Sequence changes at the interface of a minibinder against an archaeal 4-vinyl reductase (4VR) domain

The target was a 4-vinyl reductase 4VR domain-containing protein from Archaea; the sequence used may be one domain of it.

Target sequence: MSPDDRNIRITQHELREIKEIYQSVMNLAANGLFFRAGQVIGRDLAKRAEDQGGNYLAVAADILVEEGWVSSAELDREQVKVEGCIEVVRGSDRSCNMLRGILAEIYARHYETKLFCHEVECAGSGSPKCTFQIRKGVL

The site combined three kinds of surface. Helical residues Leu28, Gly32, Leu33, Phe35, Arg36 and Arg100 offered greasy patches beside positive charge. Strand residues Phe116, His118, Gln133 and Arg135 formed a mixed aromatic and polar face, and the loops around Lys114 and Gly137 to Leu139 bordered it. The binder was a 65-residue minibinder that met this site mainly through its second and third helices.

Starting binder sequence: NSFFASLTAEEASDYEFYLEVAISVVQFGIKNSGGDDREELERILRKLQARYEAFMRFLDERFSQ

Modelled complex:
């Protein structure tokens, strides 16, 4: 992040209401828009994790927690498990679309190739954690 | 489905998004139509939803292994 960049703060409530406005207008299409918003955030996050040095995936996990995306994160080679994702909606499945985009970019930088991130378990549907799988394609 | 299996990671993300957009556009059209036009749009919606569900099931199966 450039030293001249400023940050703003939004609450989880504000984020949820912003997402709900788009969902009420666009239904399913909002999912893809928030995924792509997550990709923008994830490109910058991934660069910061790389620039800090050390264990890249562990540093990326620490940044995700520090910035409030999740309460805890375990970033493995091809799988991510998180608790307390800011985007979880009780009674909804696969609501973590910004996080999915962030993770796609974290792993794309790590492996130096485009990767697909799919949410296979979501806490909104009753699982204890959100689980994402990372693959080079849909094969 | 051989088409789904041929997609790169970026193409799969685009395809998912375009299906989501198409479904949303048709849903808007249904809300603002009636009669034969609405019936045709509802038929189109069912086909799009079936394709979206098939794609999501394909992803679930591939990513569960």

Structures and outcomes alike were computed by a prediction model, and no experiment has confirmed any of them. Each trial altered the baseline, meaning the best design so far, and a variant replaced the baseline only if it was predicted to bind better.

1. Trial 1 tested E20D/F63V, and the variant was predicted to bind the target much worse, so the baseline stood. In the baseline, Glu20 on helix 2 lay against the target's Leu28 and hydrogen-bonded to the backbone of Gly32. Phe63, near the end of helix 3, covered Phe116, His118, Gln133 and Arg135. The variant's interface was not predicted with confidence, so its new contacts are unknown. Both replacements were shorter, and probably filled less of the space between the proteins.

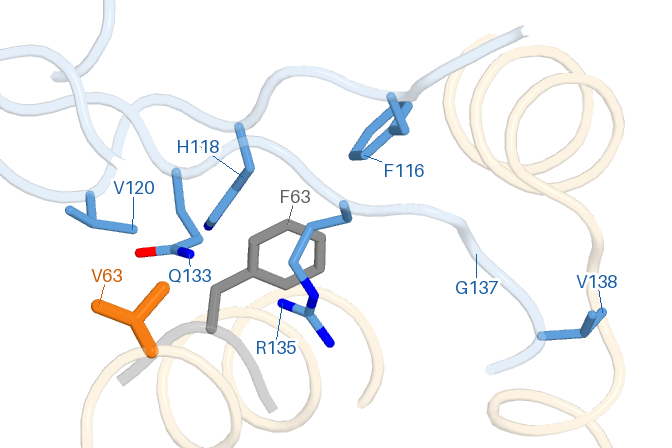
Close-up of F63V, with the old side chain in gray, the new one in orange and target residues, including Phe116, His118, Gln133 and Arg135, in blue. These views use one predicted model apiece and draw its polar contacts as dashes; the text goes by what most predictions agree on, which may be fewer bonds.

2. Trial 2 paired E10D with E16G, and with these changes binding was predicted to drop; the baseline was kept. Glu10 had rested against the target's Lys114, and Glu16, two turns further along helix 2, had formed a salt bridge with Arg100. No dependable pose was obtained for the variant. Glycine has no side chain with which to answer Arg100, so the lost charge pair is a likely contributor, although the shorter acid at position 10 may also have mattered.

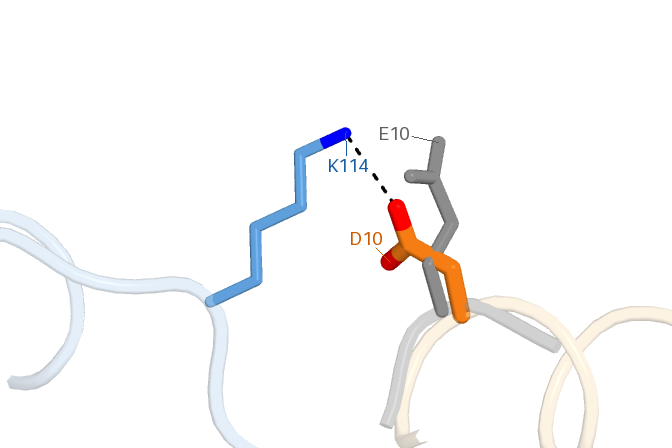
Close-up of E10D beside the target's Lys114.

3. In trial 3, F17Y/F63D was predicted to make binding weaker, and the baseline was unchanged. Phe17 on helix 2 had sat against Gly32, Leu33 and Arg36 of the target, while Phe63 had covered the strand face around Phe116 and His118. The model did not settle on an arrangement for the new side chains. Aspartate is small and charged, and probably replaced poorly the broad nonpolar surface that phenylalanine had given to Phe116. The part played by the added tyrosine hydroxyl cannot be separated.

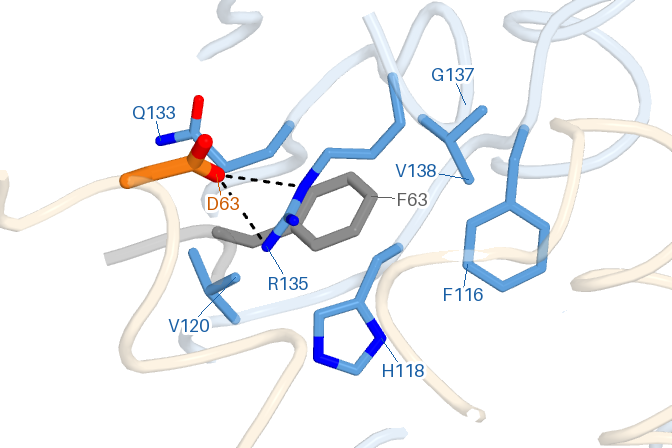
Close-up of F63D near the target's Phe116, His118, Gln133 and Arg135.

4. Trial 4 changed two neighbouring parts of helix 3, and the L59K/R62H variant was predicted to bind the target much worse. The baseline again stood. Leu59 had nestled among Phe116, His118 and Val138. Arg62 had touched Leu139, and its side chain had hydrogen-bonded to the backbone of Val138, while its own backbone had bonded to Arg135. The variant's contacts could not be read reliably. Lysine probably brought an unwelcome charge into a largely nonpolar pocket, and histidine is shorter than the arginine it replaced.

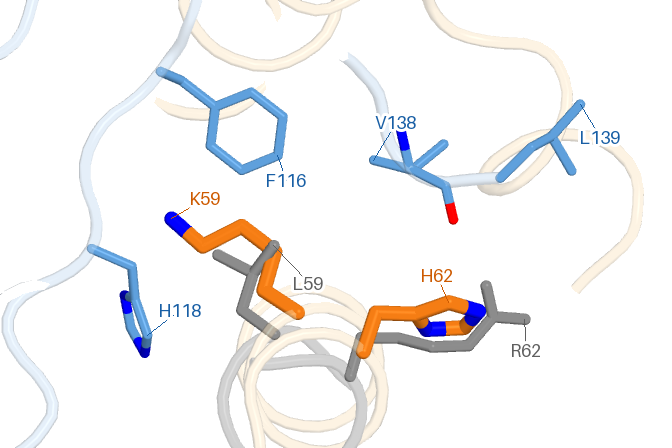
Close-up of L59K and R62H near the target's Phe116, His118, Val138 and Leu139.

5. Trial 5 combined D14Y with F63Q, and binding was predicted to drop, leaving the baseline in place. Asp14 on helix 2 had formed a salt bridge with the target's Arg36, and Phe63 had held its position over Phe116, His118, Gln133 and Arg135. The new interface was too uncertain to interpret. Tyrosine carries no negative charge for Arg36, and glutamine is more polar than phenylalanine beside Phe116; either loss could have contributed.

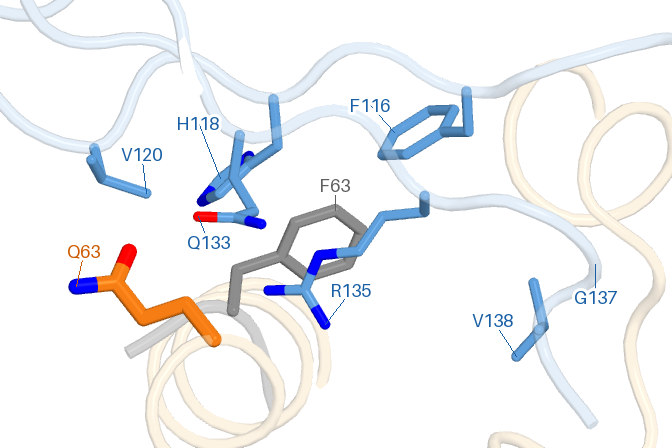
Close-up of F63Q near the target's Phe116, His118, Gln133 and Arg135.

6. In trial 6, A5F/E20K was predicted to make binding weaker, and the baseline was retained. Ala5 on helix 1 had made only marginal contact with Val138 and Leu139; Phe5 now rested against Leu139. Lys20 kept the contact with Leu28 but lost the hydrogen bond to the backbone of Gly32, and its positive charge came close to the target's Arg100. Ser24 gained a bond to the backbone of Leu28, whereas Tyr52 left that residue. Repulsion between Lys20 and Arg100 probably outweighed the added contact at position 5.

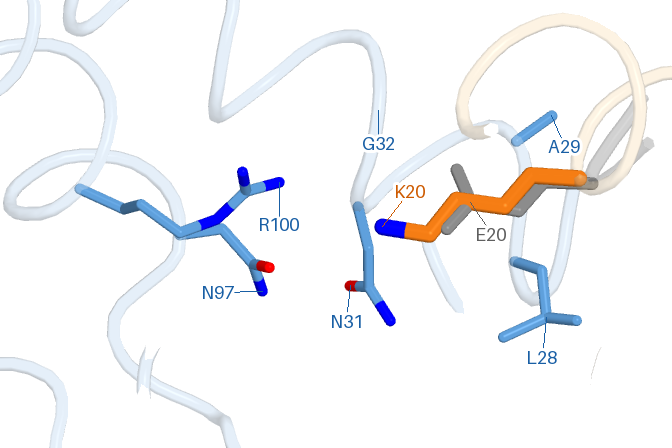
Close-up of E20K near the target's Leu28, Gly32 and Arg100.

7. Trial 7 returned to helix 3, and the L59F/R62D variant was predicted to bind the target worse, so it was not carried forward. Phe59 kept Phe116 and His118 but exchanged Val138 for Arg135. Asp62 gained a salt bridge with Arg135, yet the contact with Leu139 and the bonds to the backbone of Val138 and from the binder's backbone to Arg135 disappeared. Phe55 and Met56 made new contacts with Phe116, Arg94 and His118, while Phe63 lost Phe116. One new charge pair apparently did not repay what Arg62 had supplied.

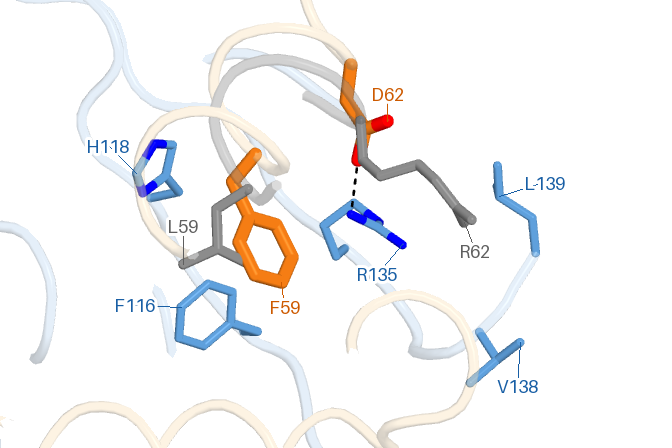
Close-up of L59F and R62D near the target's Phe116, His118, Arg135, Val138 and Leu139.

8. Trial 8 tested A9Y with E20D, and binding was predicted to drop by a large margin; the baseline remained. Ala9, at the start of helix 2, had fitted against the target's Leu115 and Phe116, and Glu20 had served Leu28 and Gly32. The variant gave no trustworthy view of either replacement. A tyrosine ring is far bulkier than alanine's methyl group and may not have fitted at this close approach. The shortened acid at position 20, also present in trial 1, may share the blame.

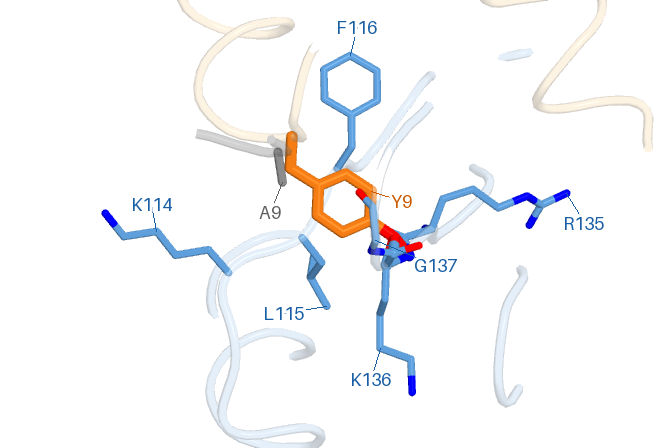
Close-up of A9Y near the target's Lys114, Leu115, Phe116 and Gly137.

9. In trial 9, L7I/F58I was predicted to make binding weaker, and the baseline was kept. Residue 7, in the loop before helix 2, grazed Gly137 and Val138 both before and after the change. Phe58 on helix 3 had rested firmly against Val138, whereas Ile58 had only slight contact with it. The likelier reason is therefore the loss of the broad aromatic side chain at position 58.

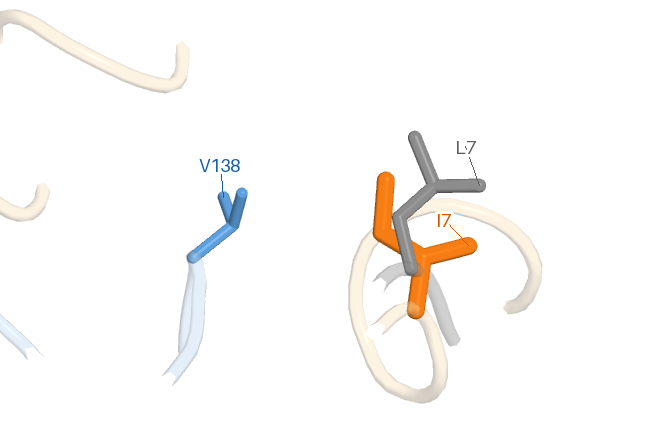
Close-up of L7I beside the target's Val138.

10. Trial 10 joined the two helices' changes in S13T/L59A, and this variant was predicted to bind the target better; it became the new baseline. Ser13 had touched Phe116, while Thr13 turned to Phe35. Ala59 kept His118, gave up Phe116 and Val138, and its backbone bonded to Arg135. Phe55 reached Phe116, and Met56 reached Arg94 and His118, but Phe63 lost Phe116, His118 and Arg135. The smaller residue at 59 may have let its neighbours approach. Similar gains at 55 and 56 accompanied the weaker trial 7, however, so they cannot explain the result alone.

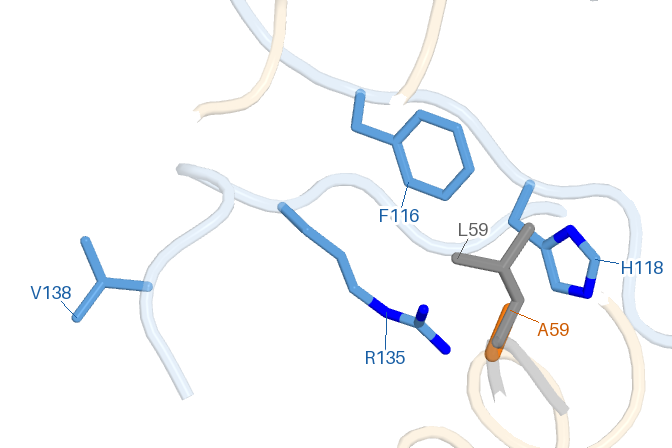
Close-up of L59A near the target's Phe116, His118, Arg135 and Val138.

11. Trial 11 altered both acids facing the target's arginines, D14A and E16R, and binding was predicted to drop sharply. The trial 10 design remained the baseline. There, Asp14 paired with Arg36 and Glu16 with Arg100. No firm pose was available for the variant, but the chemistry is plain: alanine cannot form a salt bridge, and an arginine at position 16 would probably repel Arg100.

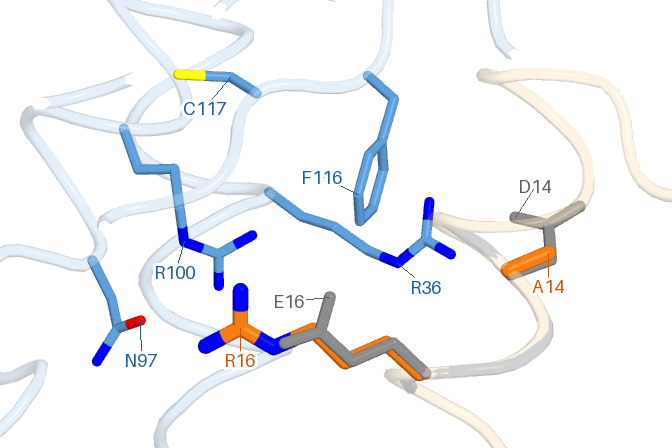
Close-up of D14A and E16R, laid onto the earlier design's pose, near the target's Arg36 and Arg100.

12. In trial 12, T13D/Q49E was predicted to make binding weaker, and the baseline stood. Asp13 stayed against Phe35, as Thr13 had, and residue 49 on helix 3 had no steady target contact in either form. Leu7 gained a backbone-to-backbone hydrogen bond with Leu139, Phe55 met Leu139 and Phe63 regained Phe116, while the backbone bond from Ala59 to Arg135 was lost. A charged group beside the aromatic Phe35 is a plausible cost, since the contacts gained would otherwise suggest improvement.

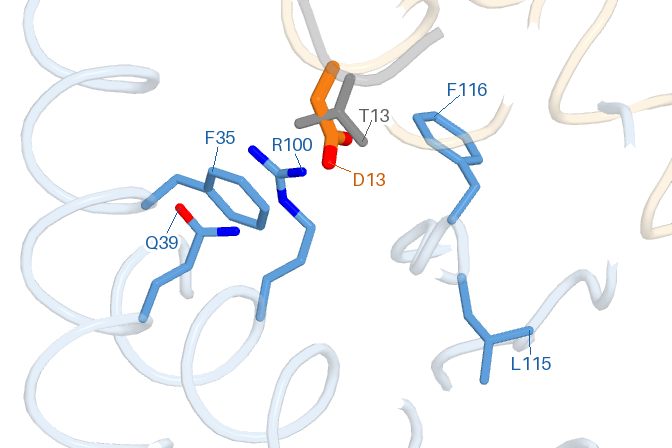
Close-up of T13D near the target's Phe35, Arg100, Leu115 and Phe116.

13. Trial 13 tested A12T/M56F, and the variant was predicted to bind the target much worse, so the baseline was unchanged. Ala12 on helix 2 had lain against Phe116, and Met56 on helix 3 had touched Arg94 and His118. The variant's pose was unresolved. Both new side chains are bulkier, and crowding is a reasonable inference, though neither change can be singled out.

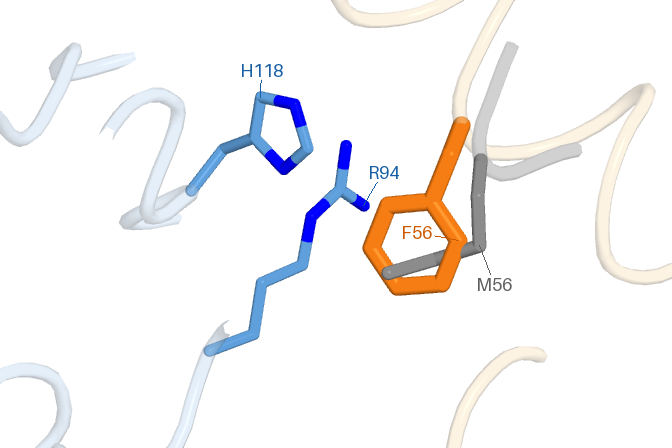
Close-up of M56F near the target's Arg94 and His118.

14. Trial 14 trimmed two residues through L7A/S24A, and binding was predicted to drop by a large margin; the baseline was kept. Leu7 had made slight contact with Gly137. Ser24, on helix 2, had used its side chain to hydrogen-bond to the backbone of Met26 and Ala29. The model offered no clear picture of the variant. Alanine has no hydroxyl, so those bonds could not form, which probably contributed.

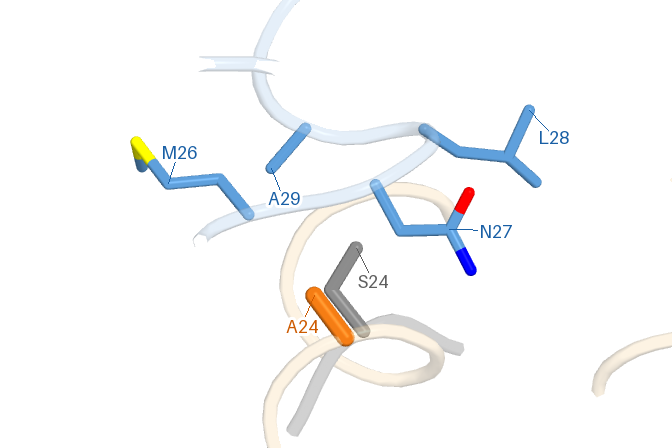
Close-up of S24A near the target's Met26, Leu28 and Ala29.

15. In trial 15, A9G/F63L was predicted to make binding stronger, and the variant became the new baseline. Ala9 had touched Leu115 and Phe116; Gly9 instead formed a backbone-to-backbone hydrogen bond with Gly137. Phe63 had touched Val120 and Gln133, whereas Leu63 covered Phe116, His118, Gln133 and Arg135. Leu7 gained a backbone bond with Leu139, Ala12 reached Leu139, and the side chain of Thr13 bonded to the backbone of Leu115. The backbone bond from Ala59 to Arg135 was lost. Leucine kept position 63 nonpolar, and glycine's small size probably allowed closer approach, but their shares cannot be separated.

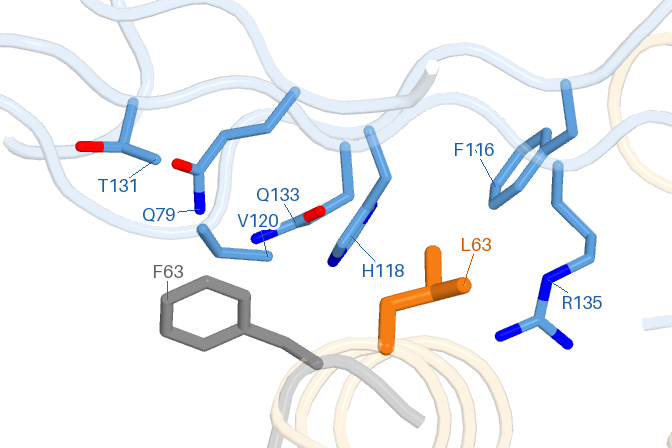
Close-up of F63L near the target's Phe116, His118, Val120, Gln133 and Arg135.

16. Trial 16 changed E40A/I44R on helix 3, and the variant was predicted to bind the target better, so it replaced the baseline. Neither position had a steady target contact before or after. The only recorded gain was a hydrogen bond from the side chain of Ser24 to the backbone of Leu28. The contacts do not adequately explain the improvement.

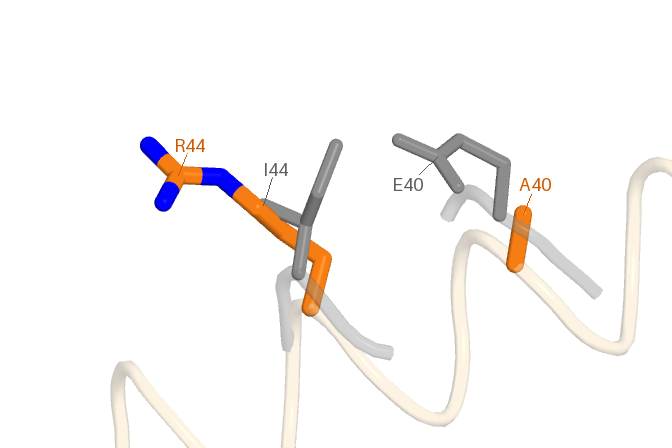
Close-up of E40A and I44R, with no target residue close enough to be drawn.

The trial 16 design was the overall best, and was predicted to bind far better than the starting design. It carried S13T, L59A, A9G, F63L, E40A and I44R.

Final binder sequence: NSFFASLTGEEATDYEFYLEVAISVVQFGIKNSGGDDREALERRLRKLQARYEAFMRFADERLSQ

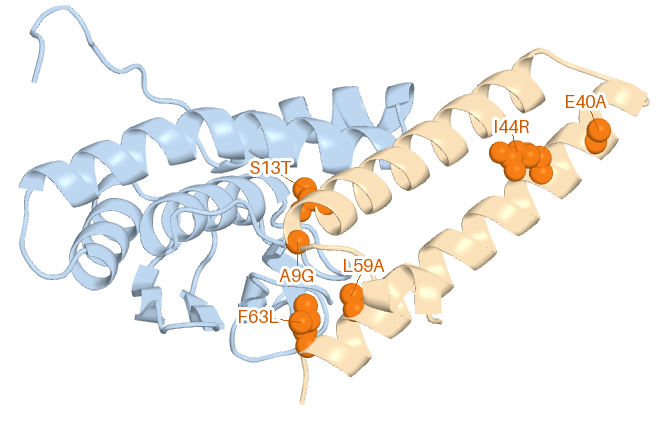
The whole final complex, with the target in pale blue, the binder in pale orange and the side chains that differ from the start as orange spheres.

What this target wants from a binder can be stated only as what the predictions favored, and because every trial changed two positions, each lesson is shared evidence. On helix 2, acids at 14 and 16 suited Arg36 and Arg100, and every replacement that removed the charge accompanied weaker predicted binding. Glutamate at 20 was favored over aspartate or lysine, and serine at 24 supplied hydrogen bonds to the target's backbone. Position 9 appeared to want a very small residue, and position 13 a small uncharged one, with threonine favored over aspartate beside Phe35. On helix 3, position 63 favored a nonpolar side chain with reach: leucine appeared in an improved design, while valine, aspartate and glutamine did not. Position 59 tolerated alanine better than lysine or phenylalanine in the pairs tried, and arginine at 62 was best left alone. A designer would therefore do well to keep acids facing the arginines, nonpolar side chains against Phe116 and small residues where the backbones meet. Positive charge near Arg100, polar groups at 63 and added bulk at 9 are best avoided.